Biochemist: The target is an SH2 domain-containing protein from Rhabditida, possibly just one domain: MVAFFDWYFKLAEIINKYLYQMWMDGLIYGFCGKDEAEELLRSCPRSCLLVRFSDVDYGKVKISVRYRNGVLQHHWYDHTDLNARSLQKELLSNHKFSDIELIYPDINLEAALGSRQKRHGNRKPRILNPTPVYFDNQGAATSAF

The starting design is a 63-residue minibinder: EKNFNGYTAKEANVMGQVLVLVFLYKQSDSPEDKEFLKEQAKAVVKAGGEPAKKAKEFVKKVL

The predicted pose of the binder on its target:
């Protein structure tokens, strides 16, 4: 009972503390299951990552990626990871993302996250995942997000 | 269909997005950011259709 709202409030805290600017810039897709993330990434014309939240790994942000060669992978970051290195720096600097051109659906990764990142100039209202994301797993919570 | 504290999965998704936006709204000191977050919450509720009913009532109460 309590777990559902505690789950969402904990995510709100991690967004507010570590991801606020990315959220306000429309770079975070939102609640999205693994299978949906892969389907979305397959629809992209180029290498792409998608920033999403997990229901399985409490208090984590997930980065789903599709490389130029079509390979799909999923990474995750918790409070400790985000406190040690900002997600922006991680995405720009870690070699495992060097092949990635876009943030879903079509945002240029370097333009959005580069050292010259504008905080106010091009902000647009963005619906945080306007398509409902379902907990697809009828019997388990492991695949909901 | 699995319920979460009396919510369907669709209702939980919409409500979760709204809860995040309301939290950020209440934490912000920026009138511009507050207005952006309020508009985003309204857009989420509008896009959510029937599953957004509980979330709409919540937004109306707290924003």
């Amino acid at each position: 009972m309590v777990a559902f709202f505690d789950w969402y409030f904990k995510l709100a805290e991690i967004i507010n503390k570590y991801l606020y600017q990315m959220w306000m810039d429309g770079l975070i897709y939102g609640f999205c299951g693994k299978d949906e993330a892969e389907e979305l990434l397959r629809s992209c014309p180029r290498s792409c990552l998608l920033v999403r939240f997990s229901d399985v790994d409490y208090g984590k942000v997930k980065i789903s990626v599709r490389y130029r060669n079509g390979v799909l992978q999923h990474h995750w970051y918790d409070h400790t990871d985000l406190n040690a290195r900002s997600l922006q720096k991680e995405l720009l600097s870690n070699h495992k993302f060097s092949d990635i051109e876009l943030i879903y659906p079509d945002i240029n990764l370097e333009a959005a996250l580069g050292s010259r990142q504008k905080r106010h100039g091009n902000r647009k209202p963005r619906i945080l995942n306007p398509t409902p994301v379902y907990f697809d797993n009828q019997g388990a919570a492991t695949s909901a997000f | 269909e699995k319920n979460f504290n009396g919510y369907t999965a669709k209702e939980a998704n919409v409500m979760g997005q709204v809860l995040v936006l309301v939290f950020l709204y209440k934490q912000s000191d920026s009138p511009e950011d507050k207005e952006f977050l309020k508009e985003q919450a309204k857009a989420v509720v509008k896009a959510g259709g029937e599953p957004a009913k509980k979330a709409k009532e919540f937004v109306k109460k707290v924003l």

How does it sit?

Structural biologist: Its first helix lays L19, V20, F23 and L24 across a largely hydrophobic target surface including Y8, A12, I15 and W23. Its second covers target Y20 and M24. These structures are predictions, and every binding outcome is computed from them, not measured.

Biochemist: Binder F4 rests on target F135, while A9 and S28 graze target V133 and Y20. Is F4S+A9R+S28G worse at binding than the start?

Structural biologist: Yes, it is predicted to be far worse, with no reliable placement. Losing aromatic packing may contribute.

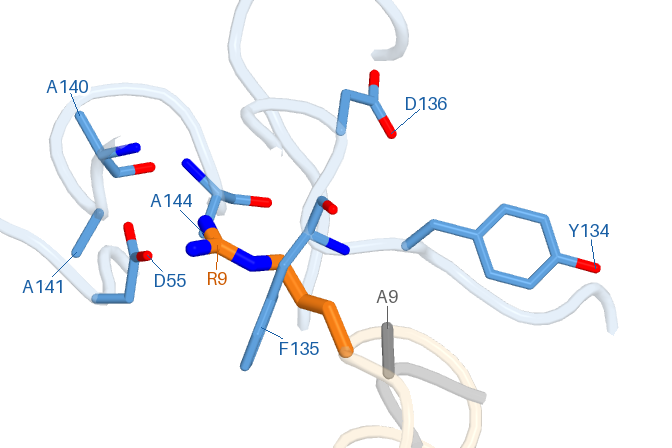
A9R near target D55, Y134 and F135, with the old side chain gray, the new orange and target residues blue. The close-ups each come from a single predicted structure, whose polar contacts are dashed; the text goes by what most predictions agree on, which may be fewer bonds.

Biochemist: Binder V20 touches target A12, I15 and W23; F23 meets target A12, E13 and N16; F36 meets target M24, K124 and P125. Does V20L+F23A+F36N gain affinity?

Structural biologist: No, predicted affinity falls and the docking is uncertain. Removing two rings probably sacrifices hydrophobic coverage.

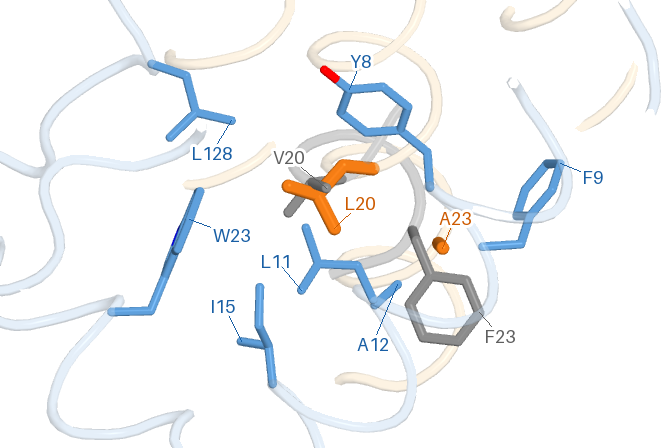
V20L and F23A beside target A12, I15 and W23.

Biochemist: Binder A12 contacts target F4, L19 contacts target F5 and Y8, and A47 has no steady partner. Does A12M+L19S+A47Q strengthen binding?

Structural biologist: No, modelled binding weakens, without a clear pose. Polar serine likely suits that aromatic patch poorly.

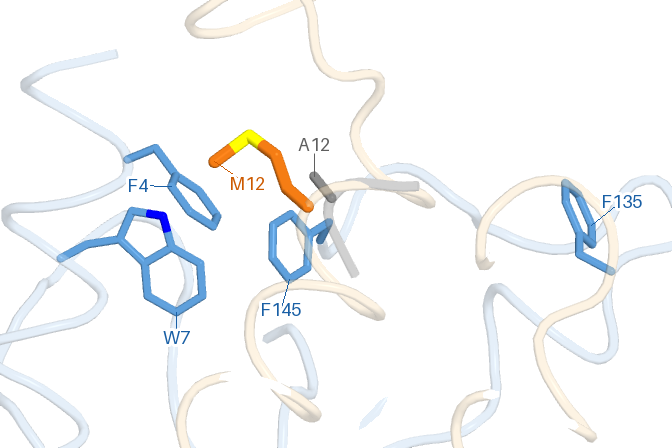
A12M near target F4, W7 and F135.

Biochemist: Binder Q17 lies against target F31 and L128, and F23 against target A12, E13 and N16. Is Q17H+F23Y stronger or weaker than the parent?

Structural biologist: Stronger in the prediction, so it becomes the parent. H17 meets target W23, and Y23 adds target F9 to the old contacts. Either ring could improve aromatic packing.

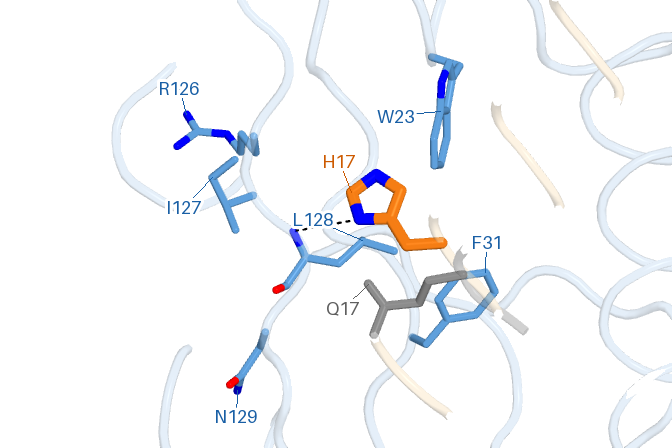
Q17H among target W23, F31 and L128.

Biochemist: Y23F+D33N+V44F reverts that tyrosine. Binder D33 hydrogen-bonds to target Y20 and touches target M24; V44 has no stable contact. I only have budget for improvements. Does it qualify?

Structural biologist: It doesn't; computed binding drops sharply, leaving no dependable pose. Asparagine may accept that hydrogen bond less well.

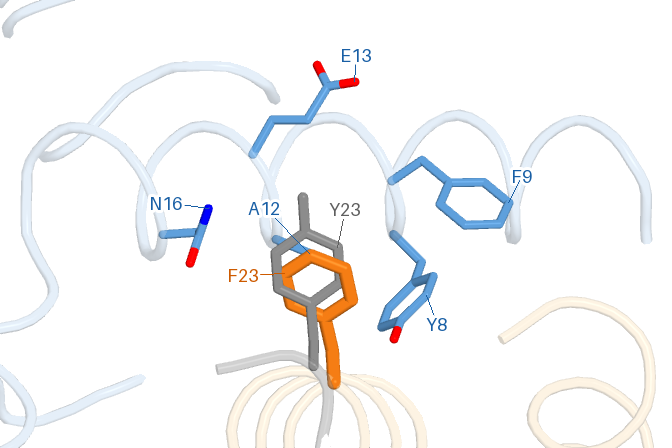
Y23F beside target F9, A12, E13 and N16.

Biochemist: Binder Q27 touches target N16, D33 holds target Y20, and F36 covers target M24, K124 and P125. Is Q27R+D33T+F36Y worth it?

Structural biologist: Probably not; binding is predicted to fall steeply, and placement is unresolved. Threonine may not reach target Y20.

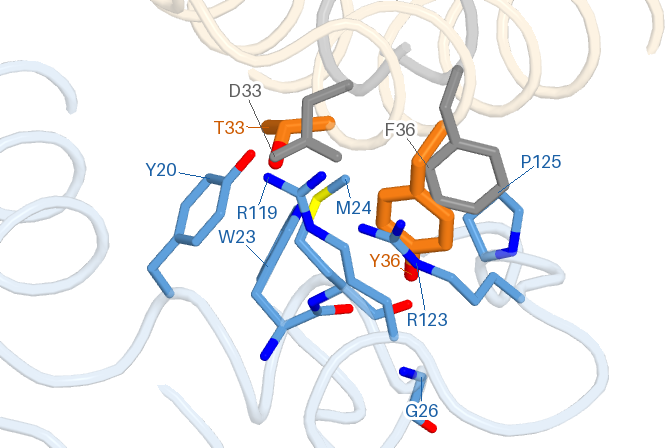
F36Y and D33T near target Y20, M24 and P125.

Biochemist: Binder L19, L37 and Q40 touch target F5, M24 and P125, respectively. Is L19V+L37V+Q40M worse than the parent?

Structural biologist: Yes, far worse in the model, with no convincing fit. Valine is shorter than leucine and less comfortable in helices, which may loosen the packing.

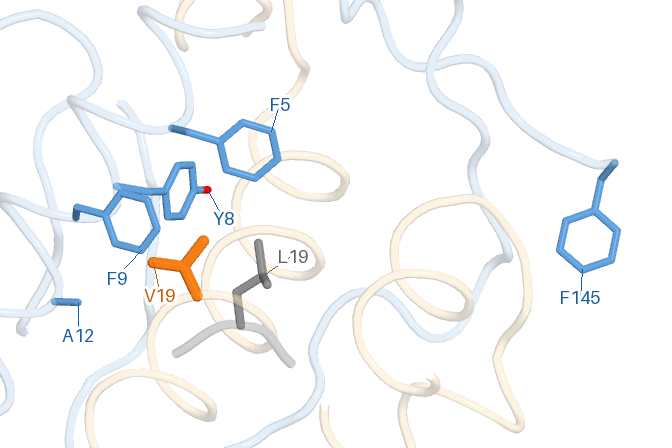
L19V beside target F5 and Y8.

Biochemist: Binder A12 touches target F4, and its backbone hydrogen-bonds to target Y8. Y23 spans target F9 to N16, while A43 lacks a steady partner. Does A12L+Y23S+A43W gain affinity?

Structural biologist: No, expected affinity drops greatly and no trustworthy pose emerges. Serine probably cannot replace the tyrosine's broad contact.

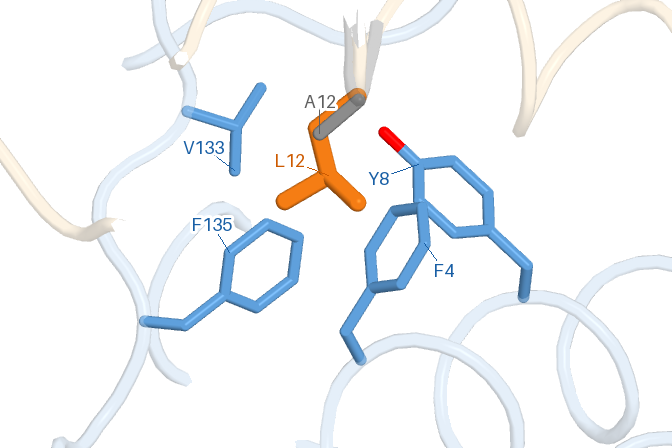
A12L near target F4 and Y8.

Biochemist: A9T+A12L changes the same alanine by target F4 and Y8, plus binder A9, which has no lasting contact. Does it strengthen binding?

Structural biologist: No, predicted binding weakens. T9 reaches target D55 and L12 keeps target F4, but the binder shifts. It gains a hydrogen bond from L19's backbone to target Y8, while losing one to target V133 and packing against target F5 and E13. Those losses may dominate.

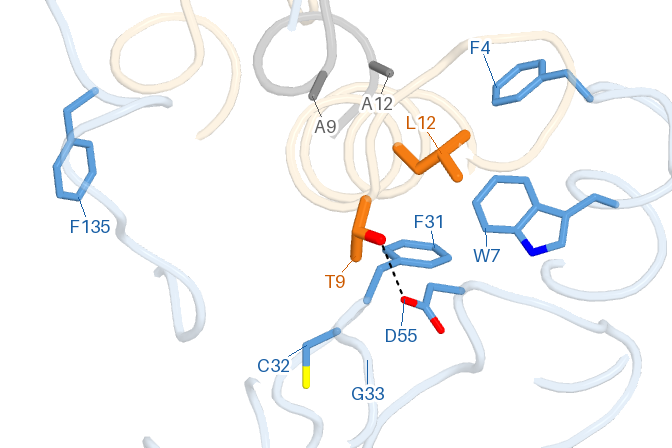
A12L and A9T near target F4 and D55.

Biochemist: Binder G16 brushes target F4, Y8 and F31, D33 bonds to target Y20, and Q40 meets target P125. Is G16L+D33S+Q40A stronger or weaker?

Structural biologist: Much weaker by prediction, with no settled pose. Shortening two second-helix side chains may undo their contacts.

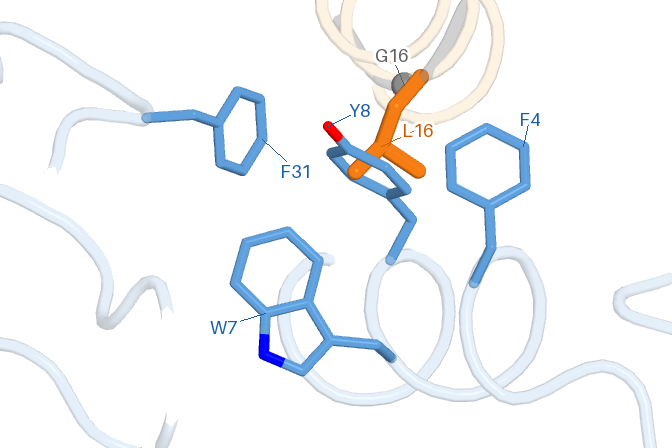
G16L among target F4, W7, Y8 and F31.

Biochemist: Binder D33 holds target Y20, F36 shares target M24 with it, and A43 has no regular partner. Does D33W+F36E+A43T qualify for my budget?

Structural biologist: It doesn't; computed binding falls heavily and the docking is unclear. Bulky tryptophan probably cannot mimic aspartate's hydrogen bond.

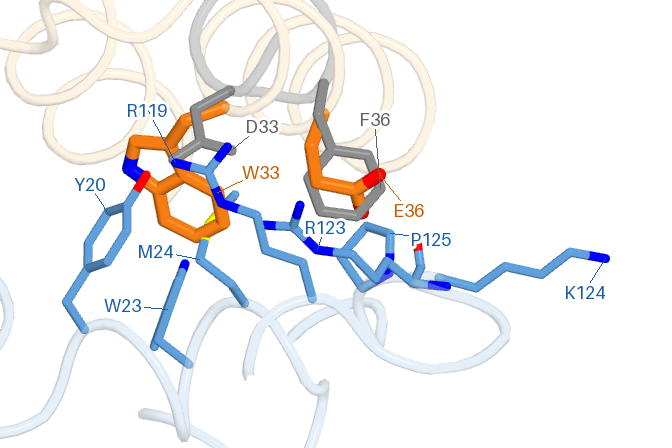
D33W and F36E near target Y20, M24 and R123.

Biochemist: Binder N13 touches target P132 and hydrogen-bonds to target V133's backbone. G16 skims target F4, Y8 and F31; F36 covers target M24, K124 and P125. Is N13R+G16R+F36E worth it?

Structural biologist: Probably, yes. A gain is predicted, making this the parent. In a shifted pose, R13 forms salt bridges with target E36 and D55 and hydrogen-bonds to target F31's backbone. R16 also pairs with target D55, lying against target F4, W7 and F31. Binder E36 pairs with target R126. Arginine plausibly suits acids bordered by rings, though no mutation is tested alone.

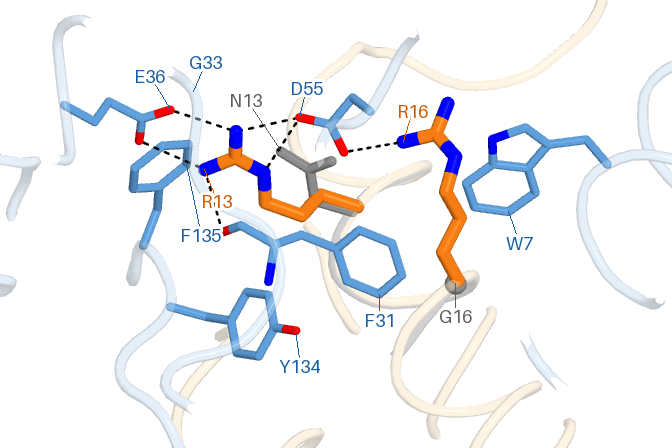
N13R and G16R among target W7, F31, E36 and D55.

Biochemist: Besides that salt bridge, binder E36 touches target M24. G48 grazes target F135, and P51 has no steady contact. Is E36H+G48M+P51L worse than the parent?

Structural biologist: Yes, it is predicted to be much worse. H36 hydrogen-bonds to target M24's backbone and touches target I127, while M48 and L51 find no stable partners. The salt bridge goes, and the binder moves, breaking R13's hydrogen bond to target F31. Both losses may matter.

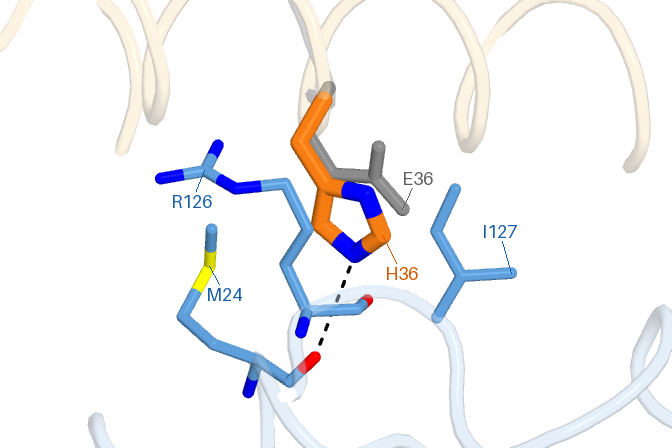
E36H beside target M24, R126 and I127.

Biochemist: Binder L21 rests on target W23; P51 and K54 make no consistent contact. Does L21I+P51N+K54D gain affinity?

Structural biologist: Yes, predicted affinity improves, and this candidate becomes the parent. The pose shifts, I21 only grazes target W23, and the other two remain unengaged. The contacts don't explain the gain.

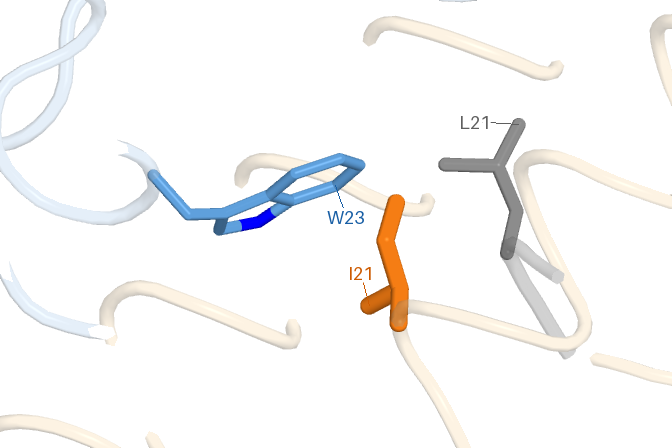
L21I beside target W23.

Biochemist: Binder H17 contacts target W23 and F31, L24 nestles among target I15, N16, Y20 and W23, and binder E36 touches target M24. Does H17Q+L24Y+E36W strengthen binding?

Structural biologist: No, modelled binding gets far weaker, with no credible pose. Tyrosine may overfill the leucine's site.

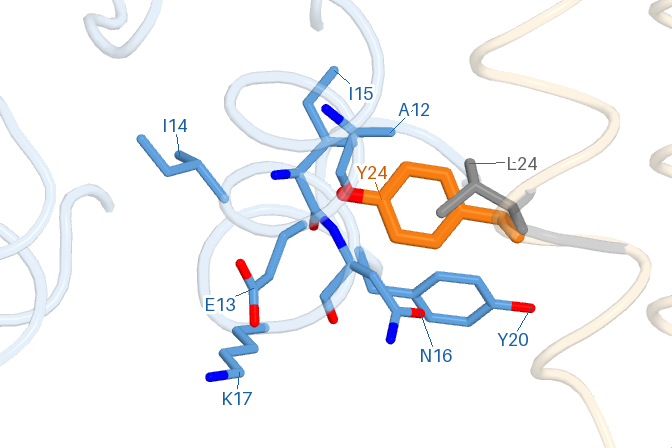
L24Y near target I15, N16 and Y20.

Biochemist: Binder R16 pairs with target D55 beside target W7 and F31; V20 sits against target I15, W23 and F31. Is R16A+V20Y stronger or weaker?

Structural biologist: Far weaker, the prediction says, and it cannot be placed reliably. Alanine cannot form the salt bridge, and tyrosine probably crowds the valine's site.

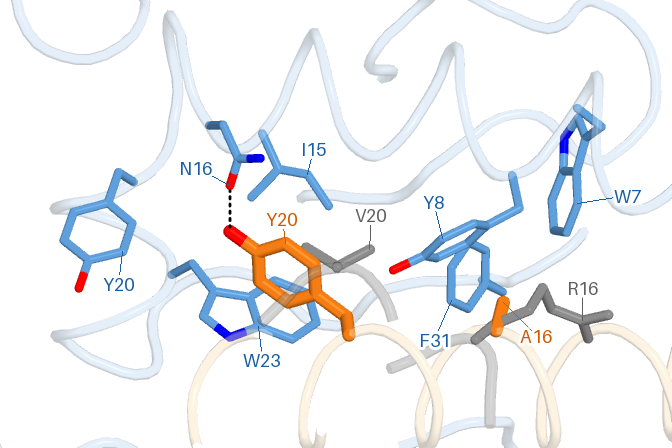
V20Y and R16A among target W7, I15, W23 and F31.

Biochemist: Which design is best overall?

Structural biologist: The one carrying N13R+G16R+Q17H+L21I+F23Y+F36E+P51N+K54D, predicted to bind far better than the start: EKNFNGYTAKEARVMRHVLVIVYLYKQSDSPEDKEELKEQAKAVVKAGGENAKDAKEFVKKVL

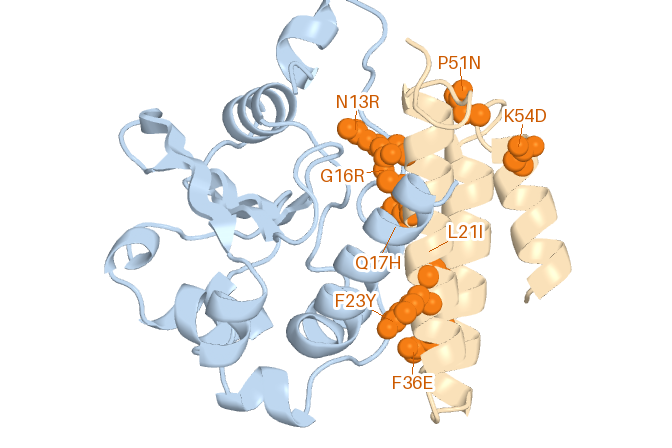
The final complex, with the target pale blue, the binder pale orange and changed side chains as orange spheres.

Biochemist: What does this target want from a binder?

Structural biologist: The predictions favor a first helix combining charge with hydrophobic packing. Arginines at binder 13 and 16 meet target D55 and neighbouring rings, with R13 also reaching target E36. Aliphatic L19, V20 and L24 cover the surface around target Y8, I15 and W23, flanked by the binder's H17 and Y23 rings. On the second helix, D33 and Q40 hydrogen-bond to target Y20 and W23, respectively, while binder E36 and L37 cover target M24.

They disfavor shrinking binder 19 or 23, enlarging 20 or 24, and replacing D33, since every candidate doing so loses predicted binding. These mutations all come in groups, so each position's preference remains an inference.